Binder variants against an exonuclease domain-containing protein

Target, an exonuclease domain-containing protein from Alphaproteobacteria: MPFIAIDFEASCLPQYGRSFPIEVGIATDFGWSRSWLIKPHASWRDWQWSEEAETLHGISRERLAREGMDVAEVARHLRAAVGGYEVIADSYFDDEWSRVLFRAAGEPDHVAVRCLADLRAFHDIDPERLHRAMAEADMQRARRHRAEDDARWLARLLGELGLEGAMSTYAPPARSIWQGELISAP

Starting minibinder: SIFEKEKGLKLRVPSSVYNLVVSITYVKKMKEKGIKLTEEEVKEFLKEEGIEVGPNDELAIKRILEDIQ

Modelled complex:
């Protein structure tokens, strides 16, 4: 099964409050990539916005309101673009941001996102090979803190490691990590 | 994601990926020595390496121990 890498930029770190997605990017290891800015949905009006996060990604609330695409359109584009690909992210947070996006879009199901840490094939790779693949992926990144570029980094890593069609052998976490039942306390 | 990068050095590697690789490397090294680790022992190693352990890292450590040990 072919893979596609995904990355989200978000309003804040999940441990600081309810976090919503503001940008989503996807990429394959053969050079194809796409991204969408996400217009904040009305249901997110009182959700957390972090100035520190904004400093890193450079995307203002005003820009999202002006240039962002409605959640329903983003959800349709994202679902069509990922198609039958295995969707892989570098953290467990990305599946939760996908859920937030698709719920706001009124969709019954979200695009399921697998965390890199859940890929059994990734655990089998020799550590020295992992370090070399990370260094190679880093050499090719054009800029930081934007969803498309971060998705391209991950896609390159997966391609360097030969993980095309890798499949998770583990179930996703049973509970939302936003609610503190798994992770929110130190 | 953007948040994991904040913890990284000047390298452009996402911190979640870096932390995952450090964890895998440590667990595999200890397994070669016949040593089984607890989740807390892996977390302490990460802290000794200067890594601030977050919620994503805790879930990843659990998976690594289940799969590798």
């Amino acid at each position: 099964m072919p893979f596609i890498a995904i990355d989200f930029e978000a309003s804040c770190l999940p441990q600081y409050g309810r976090s919503f997605p503001i940008e989503v990017g996807i990429a394959t290891d053969f050079g194809w990539s796409r991204s969408w800015l996400i217009k904040p949905h009305a249901s997110w009006r009182d959700w957390q916005w972090s100035e520190e996060a904004e400093t890193l990604h450079g995307i203002s609330r005003e820009r999202l309101a002006r240039e962002g695409m409605d959640v329903a359109e983003v959800a349709r584009h994202l679902r069509a673009a990922v198609g039958g690909y295995e969707v892989i992210a570098d953290s467990y947070f990305d599946d939760e941001w996908s859920r937030v996006l698709f719920r706001a879009a009124g969709e019954p199901d979200h695009v399921a996102v697998r965390c890199l840490a859940d890929l059994r094939a990734f655990h089998d790779i020799d550590p020295e090979r992992l370090h070399r693949a990370m260094a190679e992926a880093d050499m090719q990144r054009a800029r930081r803190h934007r969803a498309e570029d971060d998705a391209r980094w991950l896609a390159r890593l997966l391609g360097e490691l030969g993980l095309e069609g890798a499949m998770s052998t583990y179930a996703p976490p049973a509970r939302s990590i936003w609610q503190g039942e798994l992770i929110s306390a130190p | 994601s953007i948040f994991e990068k904040e913890k990284g050095l000047k390298l452009r590697v996402p911190s979640s990926v870096y932390n995952l690789v450090v964890s895998i490397t440590y667990v595999k090294k200890m397994k070669e020595k016949g040593i089984k680790l607890t989740e807390e022992e892996v977390k302490e190693f990460l802290k000794e390496e200067g890594i601030e352990v977050g919620p994503n890292d805790e879930l990843a450590i659990k998976r690594i121990l289940e799969d590798i040990q």

All structures and outcomes here come from computation, not from measurements of binding.

Round 1. What does R12->E do in the loop after the binder's first helix?

Prediction: Modelled affinity is about the same, so the start remains the reference, the design on which the next round builds. E12 keeps the backbone hydrogen bonds to target D138 and R141 but no longer rests against them or R144. Relief of charge repulsion with R141 may offset that loss.

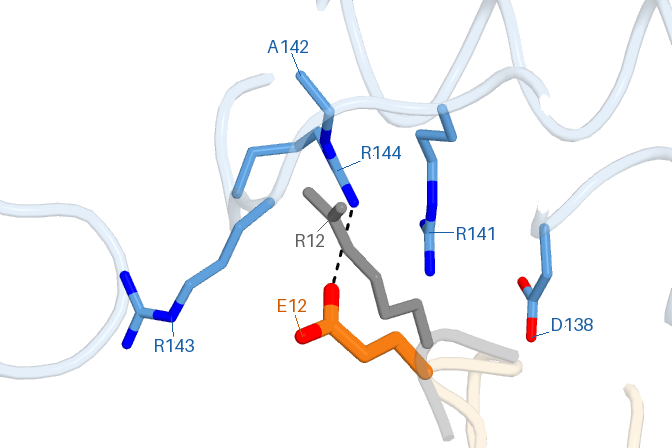
R12->E near target D138, R141 and R144, with the old side chain gray, the new one orange and target residues blue. These views use one predicted model apiece and draw its polar contacts as dashes; only those that persist from model to model count as bonds in the text.

Round 2. How does D67->T in binder helix 4 fare?

Prediction: It is expected to boost binding and becomes the reference. T67 gives up a salt bridge to target R120 and a hydrogen bond to H123, but still touches H123 and hydrogen bonds to Y170. Removing a negative charge near target D124 may outweigh those losses.

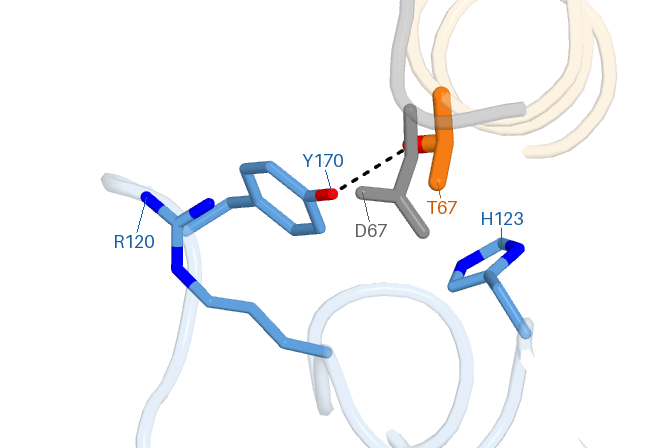
D67->T beside target R120, H123 and Y170.

Round 3. What follows from K7->R in binder helix 1?

Prediction: Computed affinity holds level, and K7 stays. Neither side chain makes lasting contact with the target.

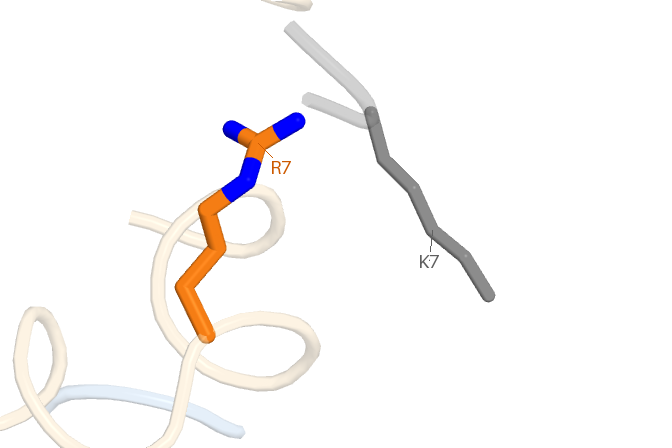
K7->R, with the old binder laid onto the new pose and no target residue near enough to draw.

Round 4. What happens when the binder's loop takes L11->G and helix 4 takes T67->Y?

Prediction: The pair is predicted to boost binding, and both changes enter the reference. L11 had no steady partner, whereas the G11 backbone hydrogen bonds to target R144. Y67 leaves target Y170, lies against D118, R120 and H123, and hydrogen bonds to the D118 backbone. The pose also shifts, bringing binder I2 against target P127 and E128, and binder K5 into a salt bridge with E128. Neither change can be credited alone.

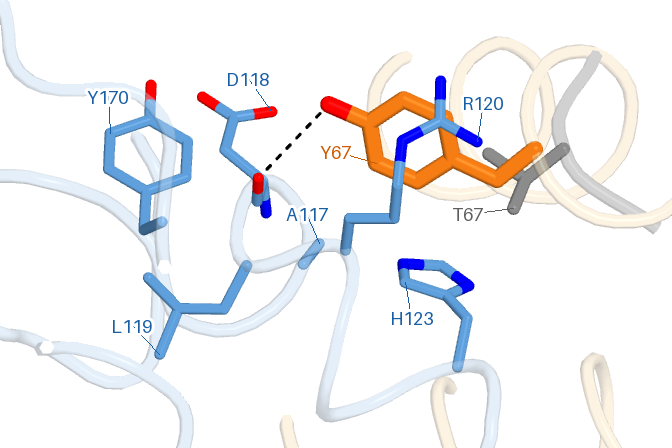
T67->Y among target D118, R120, H123 and Y170.

Round 5. Does L20->I in binder helix 2 matter?

Prediction: Modelled affinity is lower, so L20 stays. Leucine reaches target L116, A117 and F122, while isoleucine keeps only F122. Branching closer to the backbone probably fits this nonpolar patch less well.

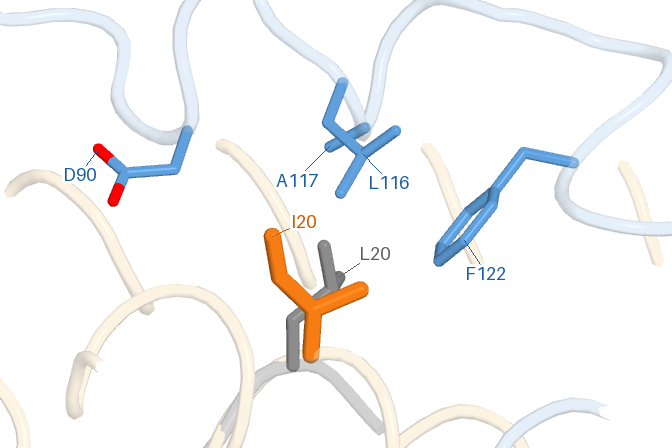
L20->I facing target L116, A117 and F122.

Round 6. What about T25->V with K28->I, further along that helix?

Prediction: Together they are expected to diminish binding, and neither is kept. V25 touches target P127 as threonine did. I28 only grazes P127 and cannot make lysine's hydrogen bonds to the target backbone at H123 and I125. That loss is a plausible cause, though the changes are not tested separately.

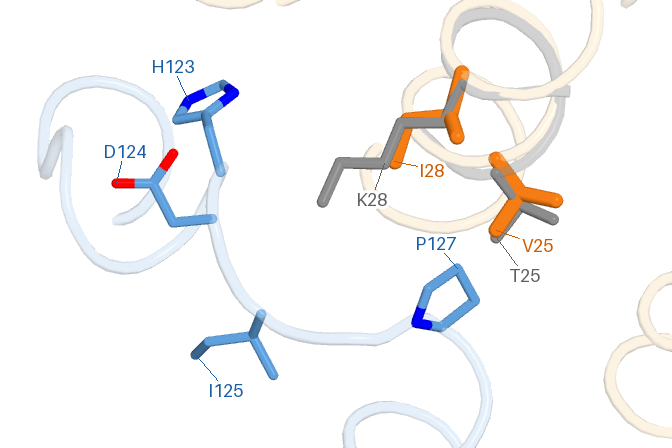
T25->V and K28->I near target H123, I125 and P127.

Round 7. How do P55->V and L59->Y in binder helix 4 compare with the reference?

Prediction: Computed affinity is similar, and the reference stands. V55 loses proline's contacts with target Q15 and F93, while Y59 keeps target Y92 and adds I177. Loss and gain may cancel.

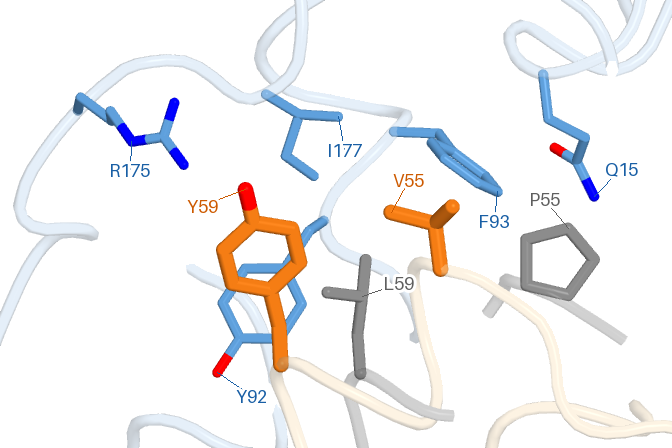
P55->V and L59->Y with target Q15, Y92, F93 and I177.

Round 8. What is the effect of removing a binder hydroxyl with Y67->F?

Prediction: Binding is predicted to hold steady, and Y67 stays. The hydrogen bond to the target's D118 backbone disappears, but the ring still lies against D118, R120 and H123, suggesting that the hydroxyl is dispensable.

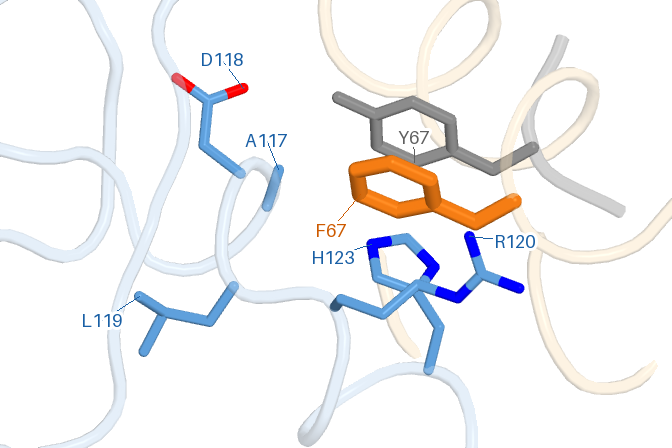
Y67->F beside target D118, R120 and H123.

Round 9. What comes of V17->E with I24->E in binder helix 2?

Prediction: Modelled affinity is far lower, and both are dropped. E17 loses valine's contacts with target L116 and M134 and sits near the like charge of D90. E24 hydrogen bonds to target H123 but loses F122. Burying charges against a largely nonpolar surface is probably costly, though each change's share is unknown.

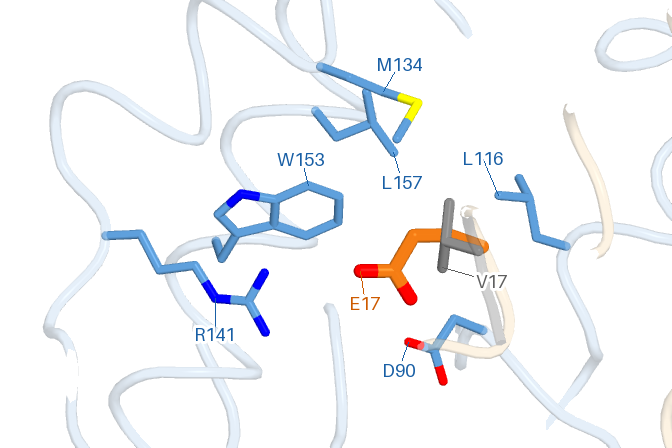
V17->E among target D90, L116, M134 and W153.

Round 10. How does the binder respond to I2->E in helix 1?

Prediction: Computed affinity hardly moves, and I2 stays. Glutamate loses isoleucine's contacts with target P127 and E128, which therefore seem to contribute little.

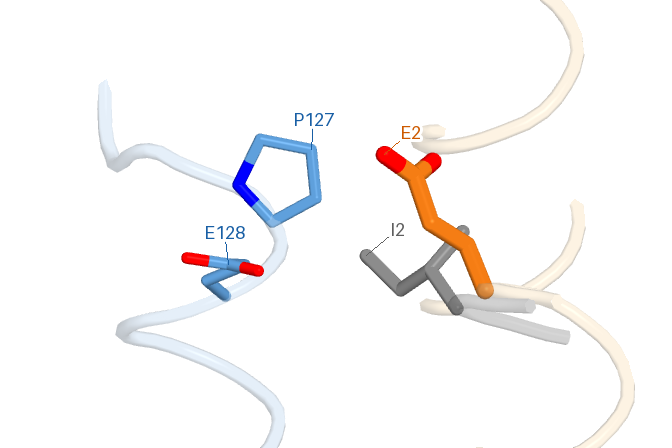
I2->E near target P127 and E128.

Round 11. What if the binder combines I2->F with Y67->H?

Prediction: Expected binding is comparable, and neither is adopted. F2 touches target P127 and E128 as I2 did. H67 keeps target R120 and H123, trading its D118 contacts for hydrogen bonds to D124 and Y170, perhaps an even exchange.

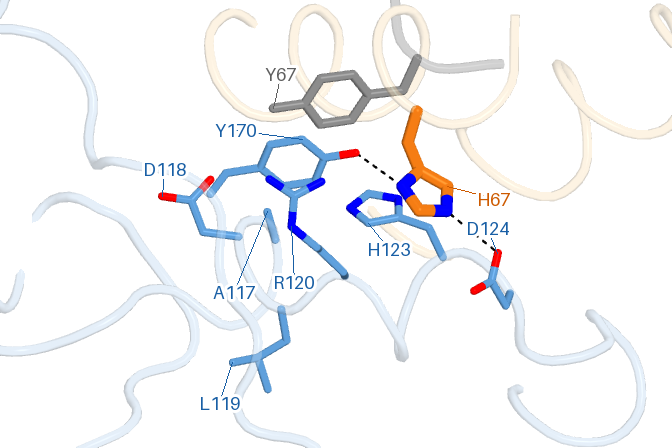
Y67->H with target D118, R120, H123, D124 and Y170.

Round 12. What does E6->L do in binder helix 1?

Prediction: Modelled affinity is higher, and L6 joins the reference. Both side chains lie against target H131. The binder's K5 backbone gains a hydrogen bond to H131, while its V17 loses contact with target M134. An uncharged, nonpolar side chain may sit more comfortably against the histidine ring.

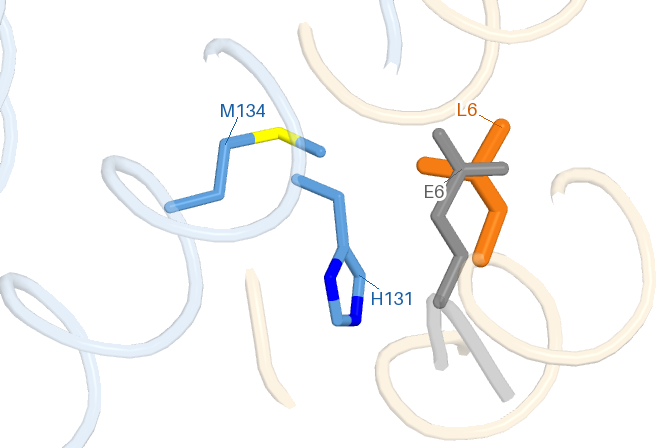
E6->L beside target H131 and M134.

Round 13. How does A60->S in binder helix 4 turn out?

Prediction: Computed binding is essentially unchanged, so A60 stays. Both small residues only brush target Y92 and A117, apparently leaving the hydroxyl little to do.

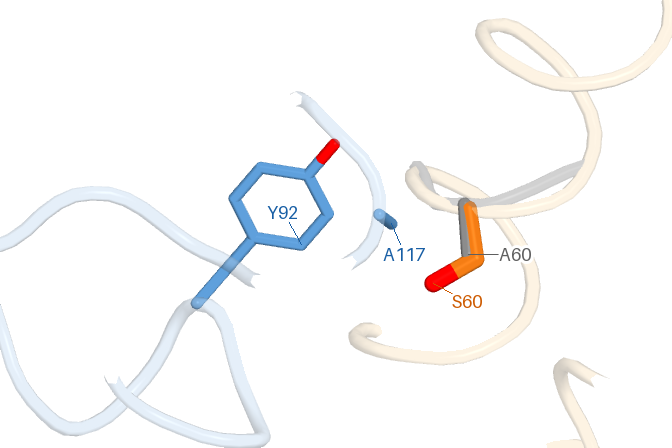
A60->S near target Y92 and A117.

Round 14. With L6 now in the binder, what does Y67->F do?

Prediction: Expected affinity is again level, and Y67 remains. Phenylalanine loses the hydrogen bond, keeps the ring contacts with target D118, R120 and H123, and adds A171.

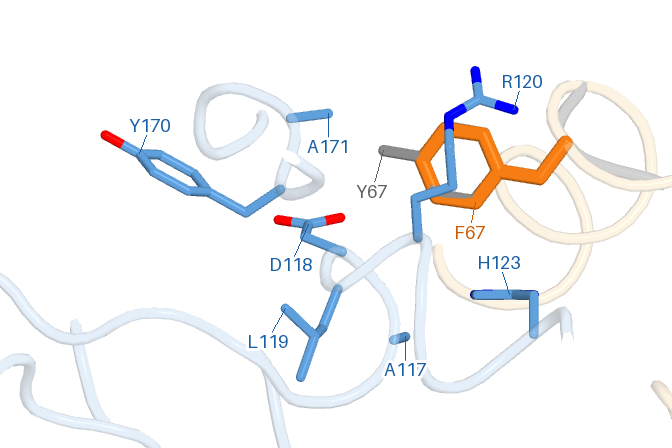
Y67->F among target D118, R120, H123 and A171.

Round 15. What results from V21->W in binder helix 2?

Prediction: It is predicted to diminish binding sharply, so V21 stays. Valine fits against target F122, L130 and M134. Tryptophan loses F122 and reaches P127 and H131, while binder K5, L6 and T25 lose interactions with those two residues. The bulky ring probably crowds its neighbours off the target.

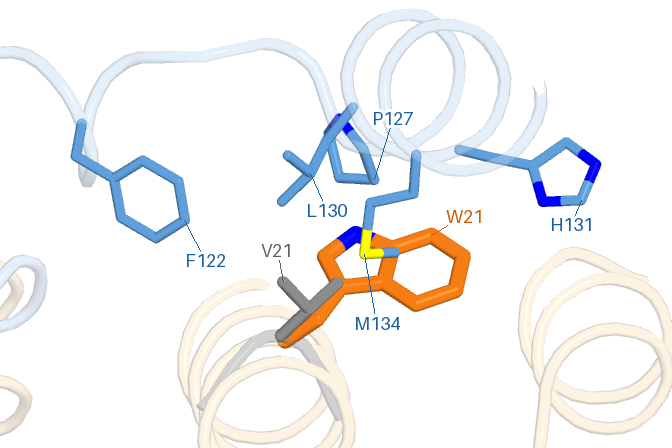
V21->W facing target F122, P127, L130, H131 and M134.

Round 16. And L6->W in binder helix 1?

Prediction: Modelled affinity is much the same, and L6 is retained. Tryptophan keeps target H131 and extends to L130 and M134. There seems to be room here, but the added contacts bring no clear benefit.

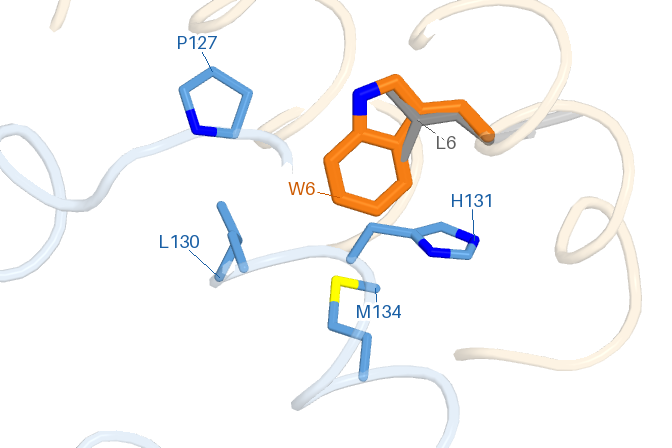
L6->W beside target L130, H131 and M134.

Round 17. Does I64->L in binder helix 4 make a difference?

Prediction: Little difference in binding is expected, and I64 stays. Isoleucine rests on target H123 while leucine only skims it, suggesting a minor contact.

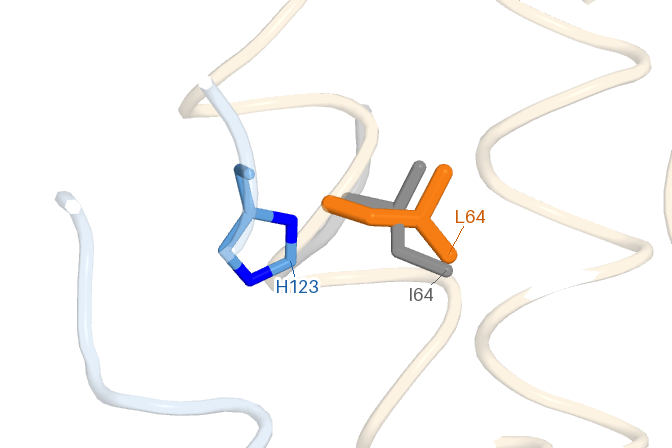
I64->L next to target H123.

Round 18. How does the binder loop change R12->E fare in the current reference?

Prediction: Computed affinity is about equal, and R12 stays. Arginine now forms a salt bridge with target D138. Glutamate puts a like charge there and keeps the backbone hydrogen bond to target R141 but not R144. The contacts do not explain why this costs so little.

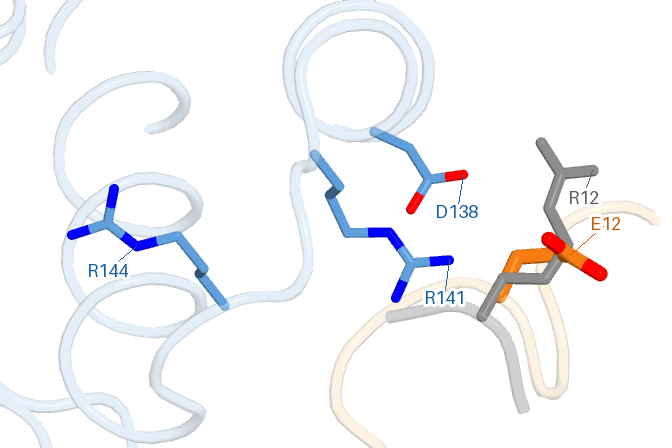
R12->E near target D138, R141 and R144.

The best design is the reference from round 12, which carries E6->L, L11->G and D67->Y (by way of threonine). Its predicted affinity is far higher than the start's, and its interface is modelled with confidence.

Final sequence: SIFEKLKGLKGRVPSSVYNLVVSITYVKKMKEKGIKLTEEEVKEFLKEEGIEVGPNDELAIKRILEYIQ

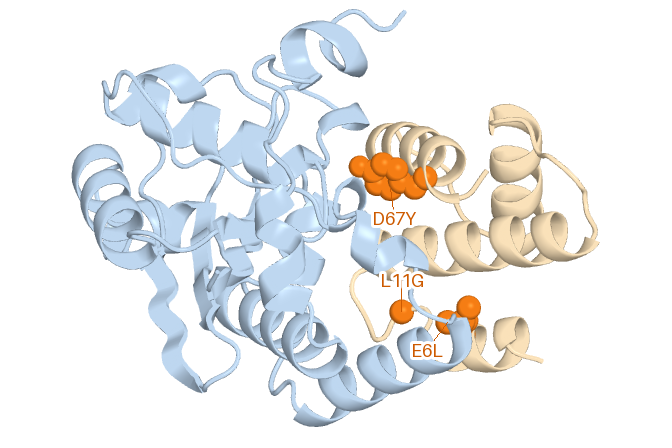
The final complex, with the target pale blue, the binder pale orange and side chains that differ from the start as orange spheres.

The predictions favor a binder whose helix 2 lays closely fitting nonpolar side chains, V17, L20, V21 and I24, on the target surface formed by L116, F122, L130, M134 and W153, with binder K28 reaching the target backbone at its edge. Around that core, they favor leucine or tryptophan at binder position 6 against target H131, and a ring at binder position 67 against target R120 and H123, together with glycine at binder position 11. Binder positions 2, 7, 12, 55, 59, 60 and 64 tolerate the changes tried. The predictions disfavor acidic residues at 6 and 67, paired glutamates at 17 and 24, isoleucine at 20, tryptophan at 21, and the combination of T25->V with K28->I.